User: A mostly helical surface mixes alanines and leucines with glutamines, glutamates and arginines. How does a nanobody cover the nonpolar parts without burying polar groups that then lack partners? The surface in question belongs to a GAF domain-containing protein from Sphingomonas.

The target sequence is: MSLALSQPPWQDLSTHTRRTRMGVTIYEPPSRSPEEPRRERAVERSGALLIRNDPQLQALVAEASAVLHTSMAAVSIVYRDWQYLIAAEGMPTGPYSRRASLCGHAILATDTDEDVFCIPDAWRDPRFADNPMLAGTQLLRFYAGAPLVDDDGLTLGMLCVIDSTPRDPLRPAERRRLSELARLAVKRLEQLRPA

The starting nanobody is: EVQLQASGGGLVQPGGSLRLSCAASGIDLGPAIVSWYRQAPGKQREVVATISSFGGTFYQDSVEGRFTISRDMAKNTVYLQMNSLKPEDTAVYFCNALGVSLSEGDYWGQGTQVTVSS

The two are predicted to dock like this:
Amino acid sequence: MSLALSQPPWQDLSTHTRRTRMGVTIYEPPSRSPEEPRRERAVERSGALLIRNDPQLQALVAEASAVLHTSMAAVSIVYRDWQYLIAAEGMPTGPYSRRASLCGHAILATDTDEDVFCIPDAWRDPRFADNPMLAGTQLLRFYAGAPLVDDDGLTLGMLCVIDSTPRDPLRPAERRRLSELARLAVKRLEQLRPA
Amino acid sequence: EVQLQASGGGLVQPGGSLRLSCAASGIDLGPAIVSWYRQAPGKQREVVATISSFGGTFYQDSVEGRFTISRDMAKNTVYLQMNSLKPEDTAVYFCNALGVSLSEGDYWGQGTQVTVSS
């Protein structure tokens, strides 16, 4: 994975109503919005970036993959320019570029623990279809994510499920199950928090 | 009422084996995510093994390859087979079940003592 210093401006996830390059866009707050410093401090206080190989988080990720029938799932912590997968199924843990990540976009689009962000096919979504960093990740067609919301209402990251084939949007019961698993993941993060 | 009972602990020499049992009444462990925790004196309780509702197994690095978590659906029981035991495995071992509800931390059993000493 490489972070090219000359990334095209359209990979900035900012949006307001325009089409891909020529029309309708979806507004995406810049990575340095007023809320970002508070969110970054919440991630730091959580200690989530220190977590390695937690069996319960791994089981929750595997459960999400199994019940939603996806090939991949992860607990993703979004911090500064990175998303860090602290638990994962079907993909390696560790750091990934935030600008190439659907979780980085999803945390800007969700604000309660009942929200679920869903992309039935990233290759047909105007927000992502022209992104060459996503073109290099052939595994990312379907994405759904529920936010990891702390006690102060700040989103630390996402519990996400991912597939290499497109799918219909999640049904309401599937959305509720993903949200429930995300809340269990947050409870586990709280248990793991340094004293 | 939900009850989890952990048993099978004891005194064993280094290199020995024990099998712990977590038997449940009032809750079906089949669809549950079940974890074995341990707590040594003066230390925080830690998860050592977890089995998912579909049978996937996950282990803390320090026990992987030595411990095996498994489920017996007919007996509504989850086991922890502990092989190649070391003194640092000495702890009270507990089981915990997370079902389909959000309050899974509320289903704890009494612990069983495991002591590894020569």

Reply: Each side chain has to be judged on both shape and chemistry. The structures and binding outcomes here are all computed, with no measured affinities behind them. Numbering runs sequentially along each chain, not by an antibody scheme. Each candidate is compared with the template, meaning the best design so far.

User: The nanobody's S52, in CDR2, just grazes the target's A59 and E63. Is predicted binding diminished in the S52→Y candidate?

Reply: Yes, diminished. The tyrosine packs against target A59 and A62, but the pose shifts. Despite some new contacts elsewhere, the nanobody's S35 and Y37 lose their hydrogen bonds to target Q56. The ring probably needs more room than this spot offers. The starting design remains the template.

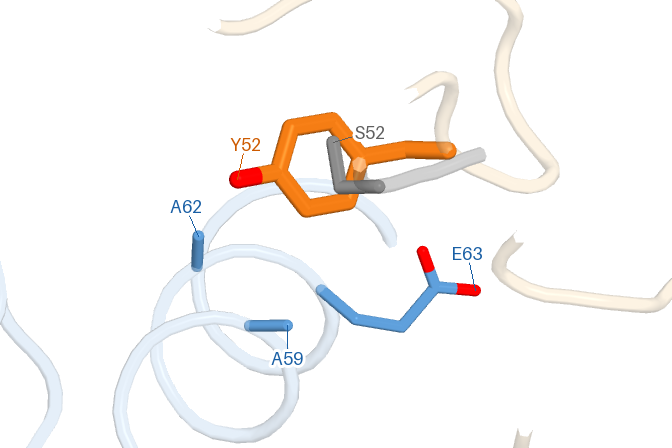
S52→Y beside target A59, A62 and E63, with the old side chain in gray, the new one in orange and target residues in blue. Only one of the repeated predictions is pictured each time, with dashes for its possible hydrogen bonds; a bond that most other predictions lack is treated as absent in the text.

User: V100, in CDR3, makes only faint contact with target E180. Claim: V100→L gives a better predicted binder than the template. Agree or disagree?

Reply: Agree, it is predicted to bind better. The leucine packs against target E63, and its backbone hydrogen-bonds to target R177. Its extra reach plausibly lets it rest on the nonpolar stem of the glutamate, tying the loop to both helical stretches of the site. This candidate becomes the template.

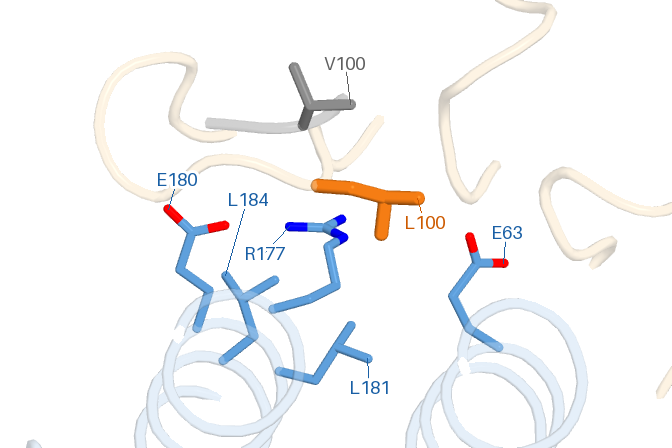
V100→L with target E63, R177, E180, L181 and L184.

User: T50, in CDR2, sits against target P55, Q56 and A59. Is predicted binding lower or higher after T50→R?

Reply: Much lower. The candidate has no reliable docked arrangement, so its contacts cannot be read. A long, charged arginine probably cannot fit where a compact threonine lies close against the helix.

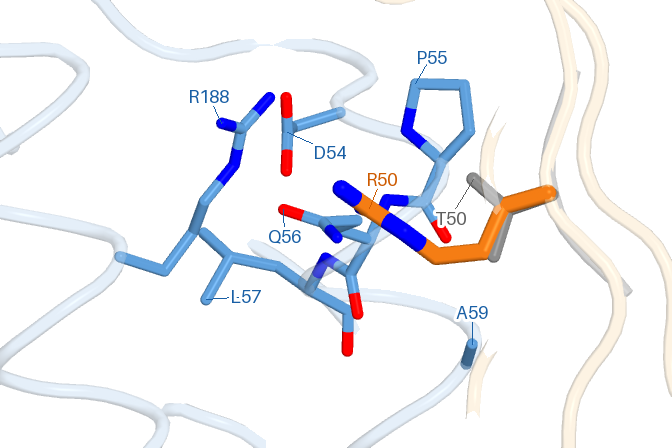
T50→R laid onto the earlier design's pose, with target D54, P55, Q56, L57, A59 and R188.

User: L98, in CDR3, only brushes target Q56 and L184. Is it true that L98→T would leave predicted binding unaffected?

Reply: No, it would drop sharply. The threonine still brushes L184, but the nanobody's L102 comes off target R183 and L184, and its I33 comes off target A59. A new salt bridge from nanobody D106 to target K187 does not compensate. The leucine may support the surrounding loops in a way its light target contacts do not reveal.

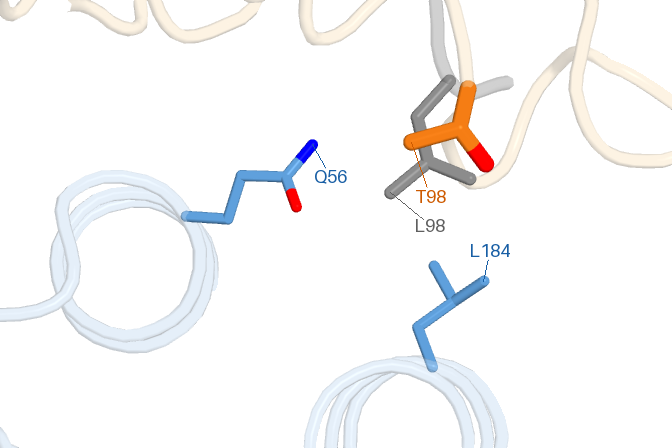
L98→T with target Q56 and L184.

User: F58, in CDR2, lies across target P55, Q58, A59 and A62. Does F58→H weaken or strengthen the modelled association?

Reply: It weakens it greatly. Histidine keeps the contacts with P55, Q58 and A59 but loses A62. A patch built largely of proline and alanines likely suits a full hydrophobic ring better than a smaller, polar one that costs more to strip of water.

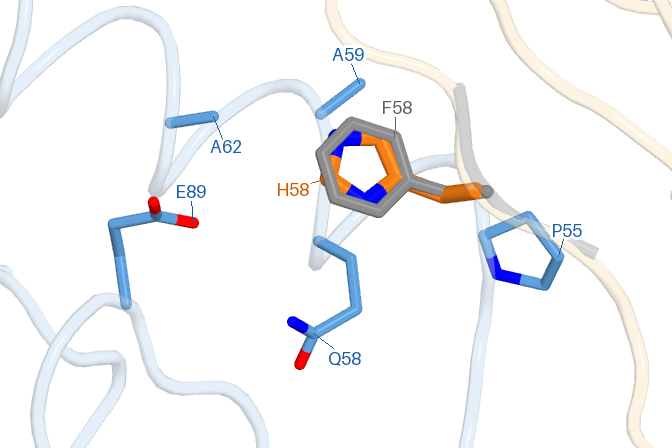
F58→H with target P55, Q58, A59, A62 and E89.

User: Back to the nanobody's S52 and its light touch on target A59 and E63. Is predicted binding diminished with S52→A?

Reply: No, it is about the same. Alanine grazes the same residues, which suggests that small size matters more here than the hydroxyl. The template keeps its serine.

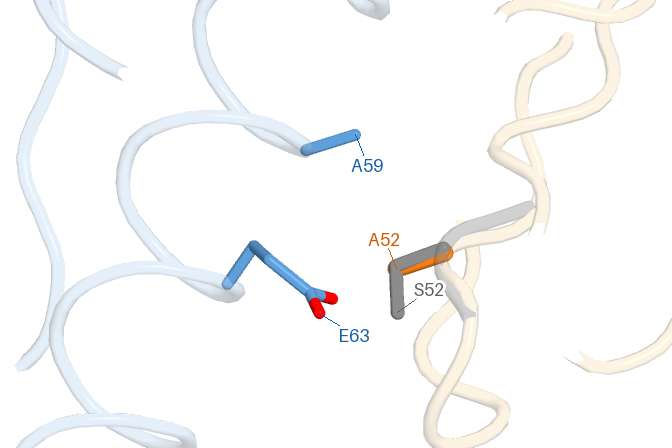
S52→A with target A59 and E63.

User: F54, in CDR2, rests on target E63, A66 and V67. Claim: F54→W is predicted to bind better than the template. Agree or disagree?

Reply: Disagree; it is predicted to bind worse. Tryptophan keeps E63 and A66 and picks up A62, but gives up V67. The larger ring seems to sit differently on the helix, and its extra surface apparently does not make for a better fit.

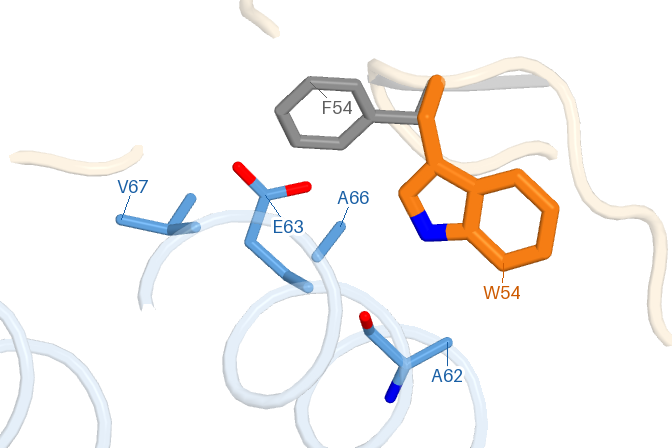
F54→W with target A62, E63, A66 and V67.

User: The nanobody's L98 again, with its slight contacts to target Q56 and L184. Is predicted binding lower or higher after L98→Y?

Reply: Far lower. Tyrosine packs against target Q56 and L60, but the nanobody's I33 loses target A59 and L60, and its L100 loses target E63. The ring probably crowds out its neighbours. Since threonine also fares badly, this position seems to need a nonpolar side chain of about leucine's size and shape.

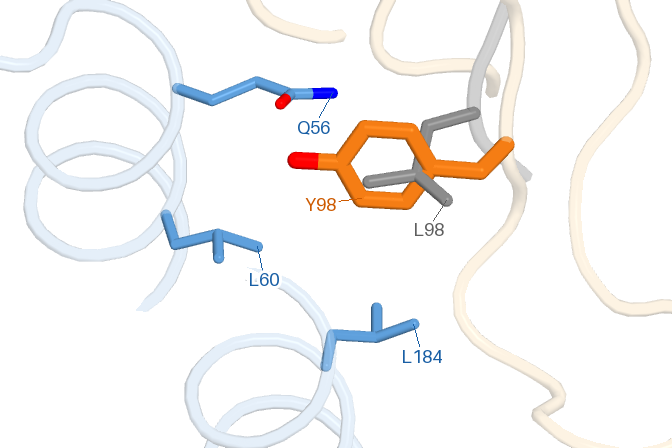
L98→Y with target Q56, L60 and L184.

User: Y59, in CDR2, makes a backbone hydrogen bond to target N53. Is it true that Y59→F would leave predicted binding unaffected?

Reply: Yes, essentially unaffected. Phenylalanine makes the same backbone bond, which does not need the hydroxyl. The nanobody's S35 also loses its hold on target Q56, and its L102 gains packing on target E180, with no apparent net effect. The template keeps its tyrosine.

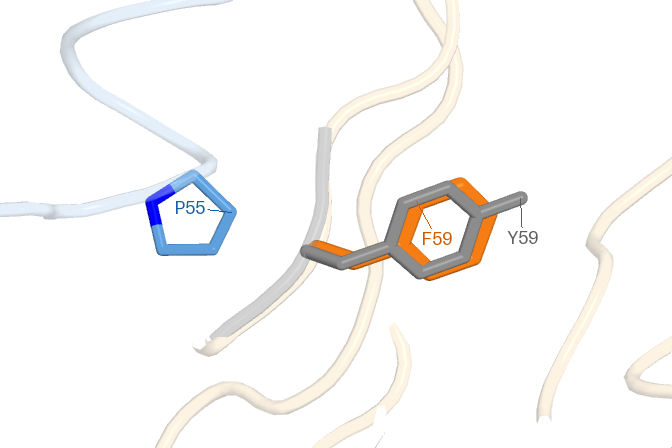
Y59→F with target P55.

User: L102, in CDR3, leans on target R183 and L184. Does L102→K weaken or strengthen the modelled association?

Reply: It does neither. The lysine finds no lasting contact with the target, while the backbone of nanobody S101 gains a hydrogen bond to target E180. This part of the loop may be able to rearrange and trade one contact for another. The change is not carried forward.

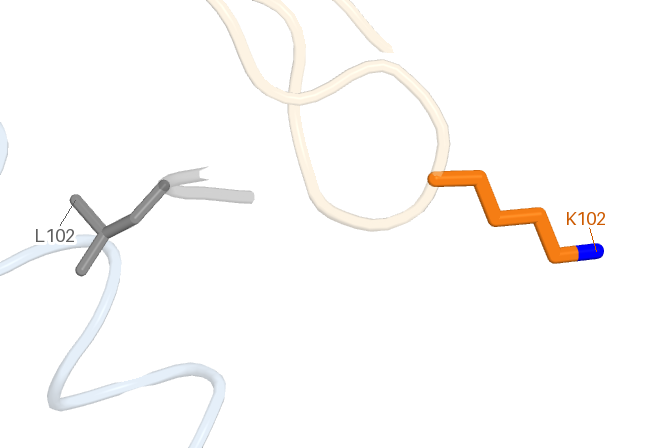
L102→K with the old binder laid onto the new pose and no target residue close enough to be drawn.

User: The nanobody's L100 packs against target E63 and bonds to target R177 through its backbone. Is predicted binding diminished in the L100→Q candidate?

Reply: Yes, diminished. Glutamine hydrogen-bonds to R177, but the packing on E63 goes, and the nanobody's I33 slips off target A59 and L60. With valine shorter and glutamine more polar, leucine's advantage likely comes from combining reach with a hydrophobic tip.

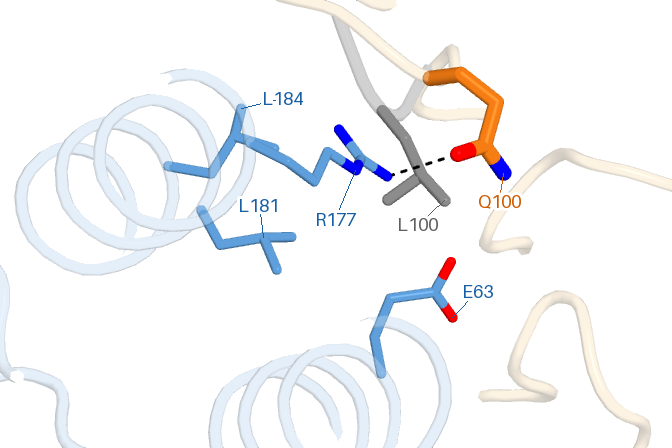
L100→Q with target E63, R177, L181 and L184.

User: G99, in CDR3, scarcely meets target L184. Claim: G99→L is a better predicted binder than the template. Agree or disagree?

Reply: Disagree; the prediction is about equal. Leucine hardly reaches L184 either, and a hydrogen bond from nanobody N96 to target Q56 is lost. The added side chain probably points away from the interface, where its bulk earns nothing. The glycine stays.

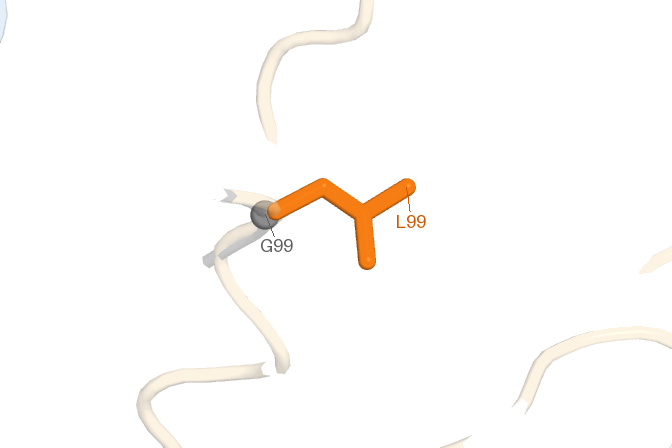
G99→L with no target residue close enough to be drawn.

User: The template still has S52 at the edge of contact with target A59 and E63. Is predicted binding lower or higher after S52→P?

Reply: Much lower. Proline packs against A59, but the nearby nanobody F54 loses its packing on target E63. Proline restricts the backbone and removes its amide hydrogen, which may distort CDR2. Taken with tyrosine and alanine, this points to a need for a small residue that leaves the loop's shape alone.

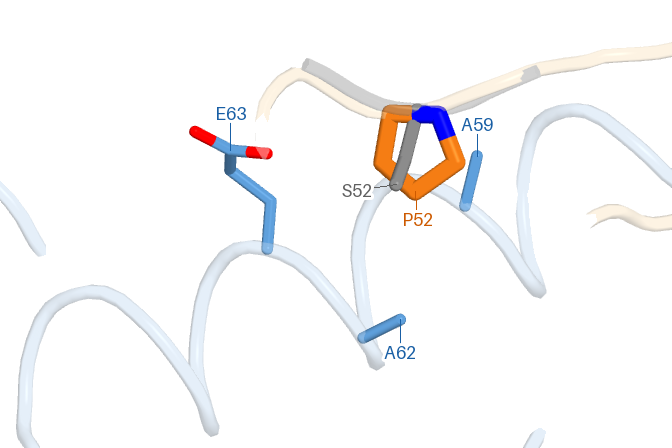
S52→P with target A59, A62 and E63.

User: S35, listed with CDR1, lies against target Q56 and hydrogen-bonds to it. Is it true that S35→R would leave predicted binding unaffected?

Reply: No, it would fall steeply, and the prediction settles on no dependable pose. Other candidates lose this hydrogen bond at little apparent cost, so the likelier problem is forcing a bulky, charged group into a tight space, close to the target's own positive R188.

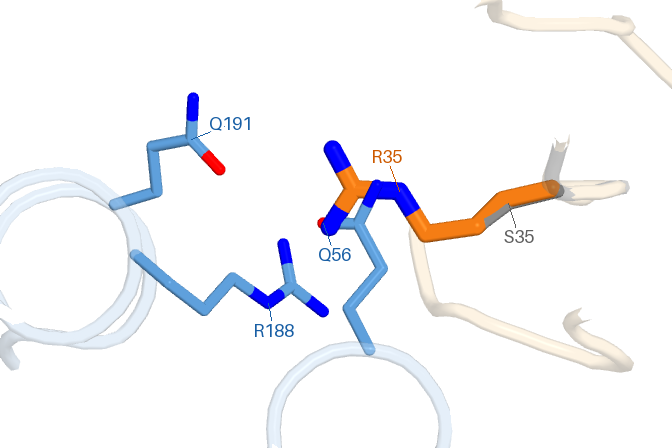
S35→R laid onto the earlier design's pose, with target Q56, R188 and Q191.

User: G56, in CDR2, has no consistent contact with the target. Does G56→K weaken or strengthen the modelled association?

Reply: It strengthens it. The lysine forms a salt bridge with target E89, on a strand beside the helical surface. Elsewhere, the nanobody's I33 and the backbone of its S53 regain contact with target E63, and its Y37 packs against target R188, while its S35 and N96 let go of target Q56. The likely benefit is an opposite charge reached from the rim, where a long side chain has room. This candidate becomes the template.

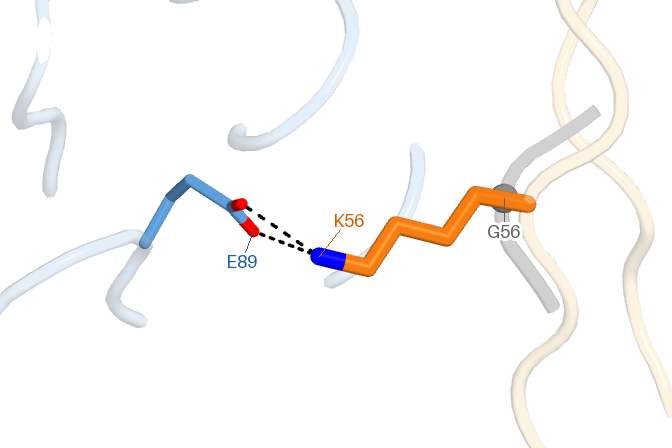
G56→K with target E89.

User: Which design comes out best overall?

Reply: The one carrying G56→K/V100→L. It is predicted to bind far better than the starting nanobody, and its interface is modelled with confidence.

Its sequence is: EVQLQASGGGLVQPGGSLRLSCAASGIDLGPAIVSWYRQAPGKQREVVATISSFGKTFYQDSVEGRFTISRDMAKNTVYLQMNSLKPEDTAVYFCNALGLSLSEGDYWGQGTQVTVSS

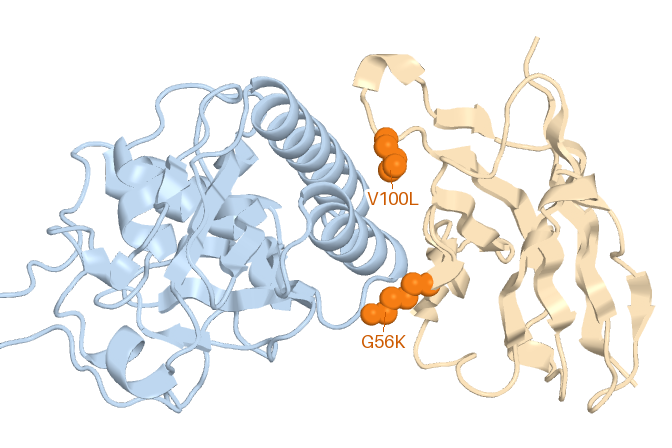
The whole final complex, with the target in pale blue, the nanobody in pale orange and the side chains that differ from the start as orange spheres.

User: What does this target want from a binder?

Reply: The predictions favor close, mostly nonpolar packing along the target helix from P55 to A66. The nanobody's I33, V47, T50, F54 and F58 provide it, with phenylalanine preferred over tryptophan at 54 and over histidine at 58. In CDR3 they favor leucine at 98, apparently as a support, and at 100, where it spans target E63 and R177.

Polar contacts surround that packing. Nanobody K56 pairs with target E89, S53 bonds to target E63, Y37 to target Q56 and R188, and D61 and the backbone of Y59 to target N53. Of these side chains, only the lysine's benefit is shown by a candidate. Nanobody positions 59, 99 and 102 tolerate the changes tried, with no predicted gain.

The predictions argue against arginine at the close-fitting nanobody positions 35 and 50, a large ring or proline at 52, threonine or tyrosine at 98, and glutamine at 100. They favor keeping the centre compact and adding charge at the edge, where an opposite charge lies within reach.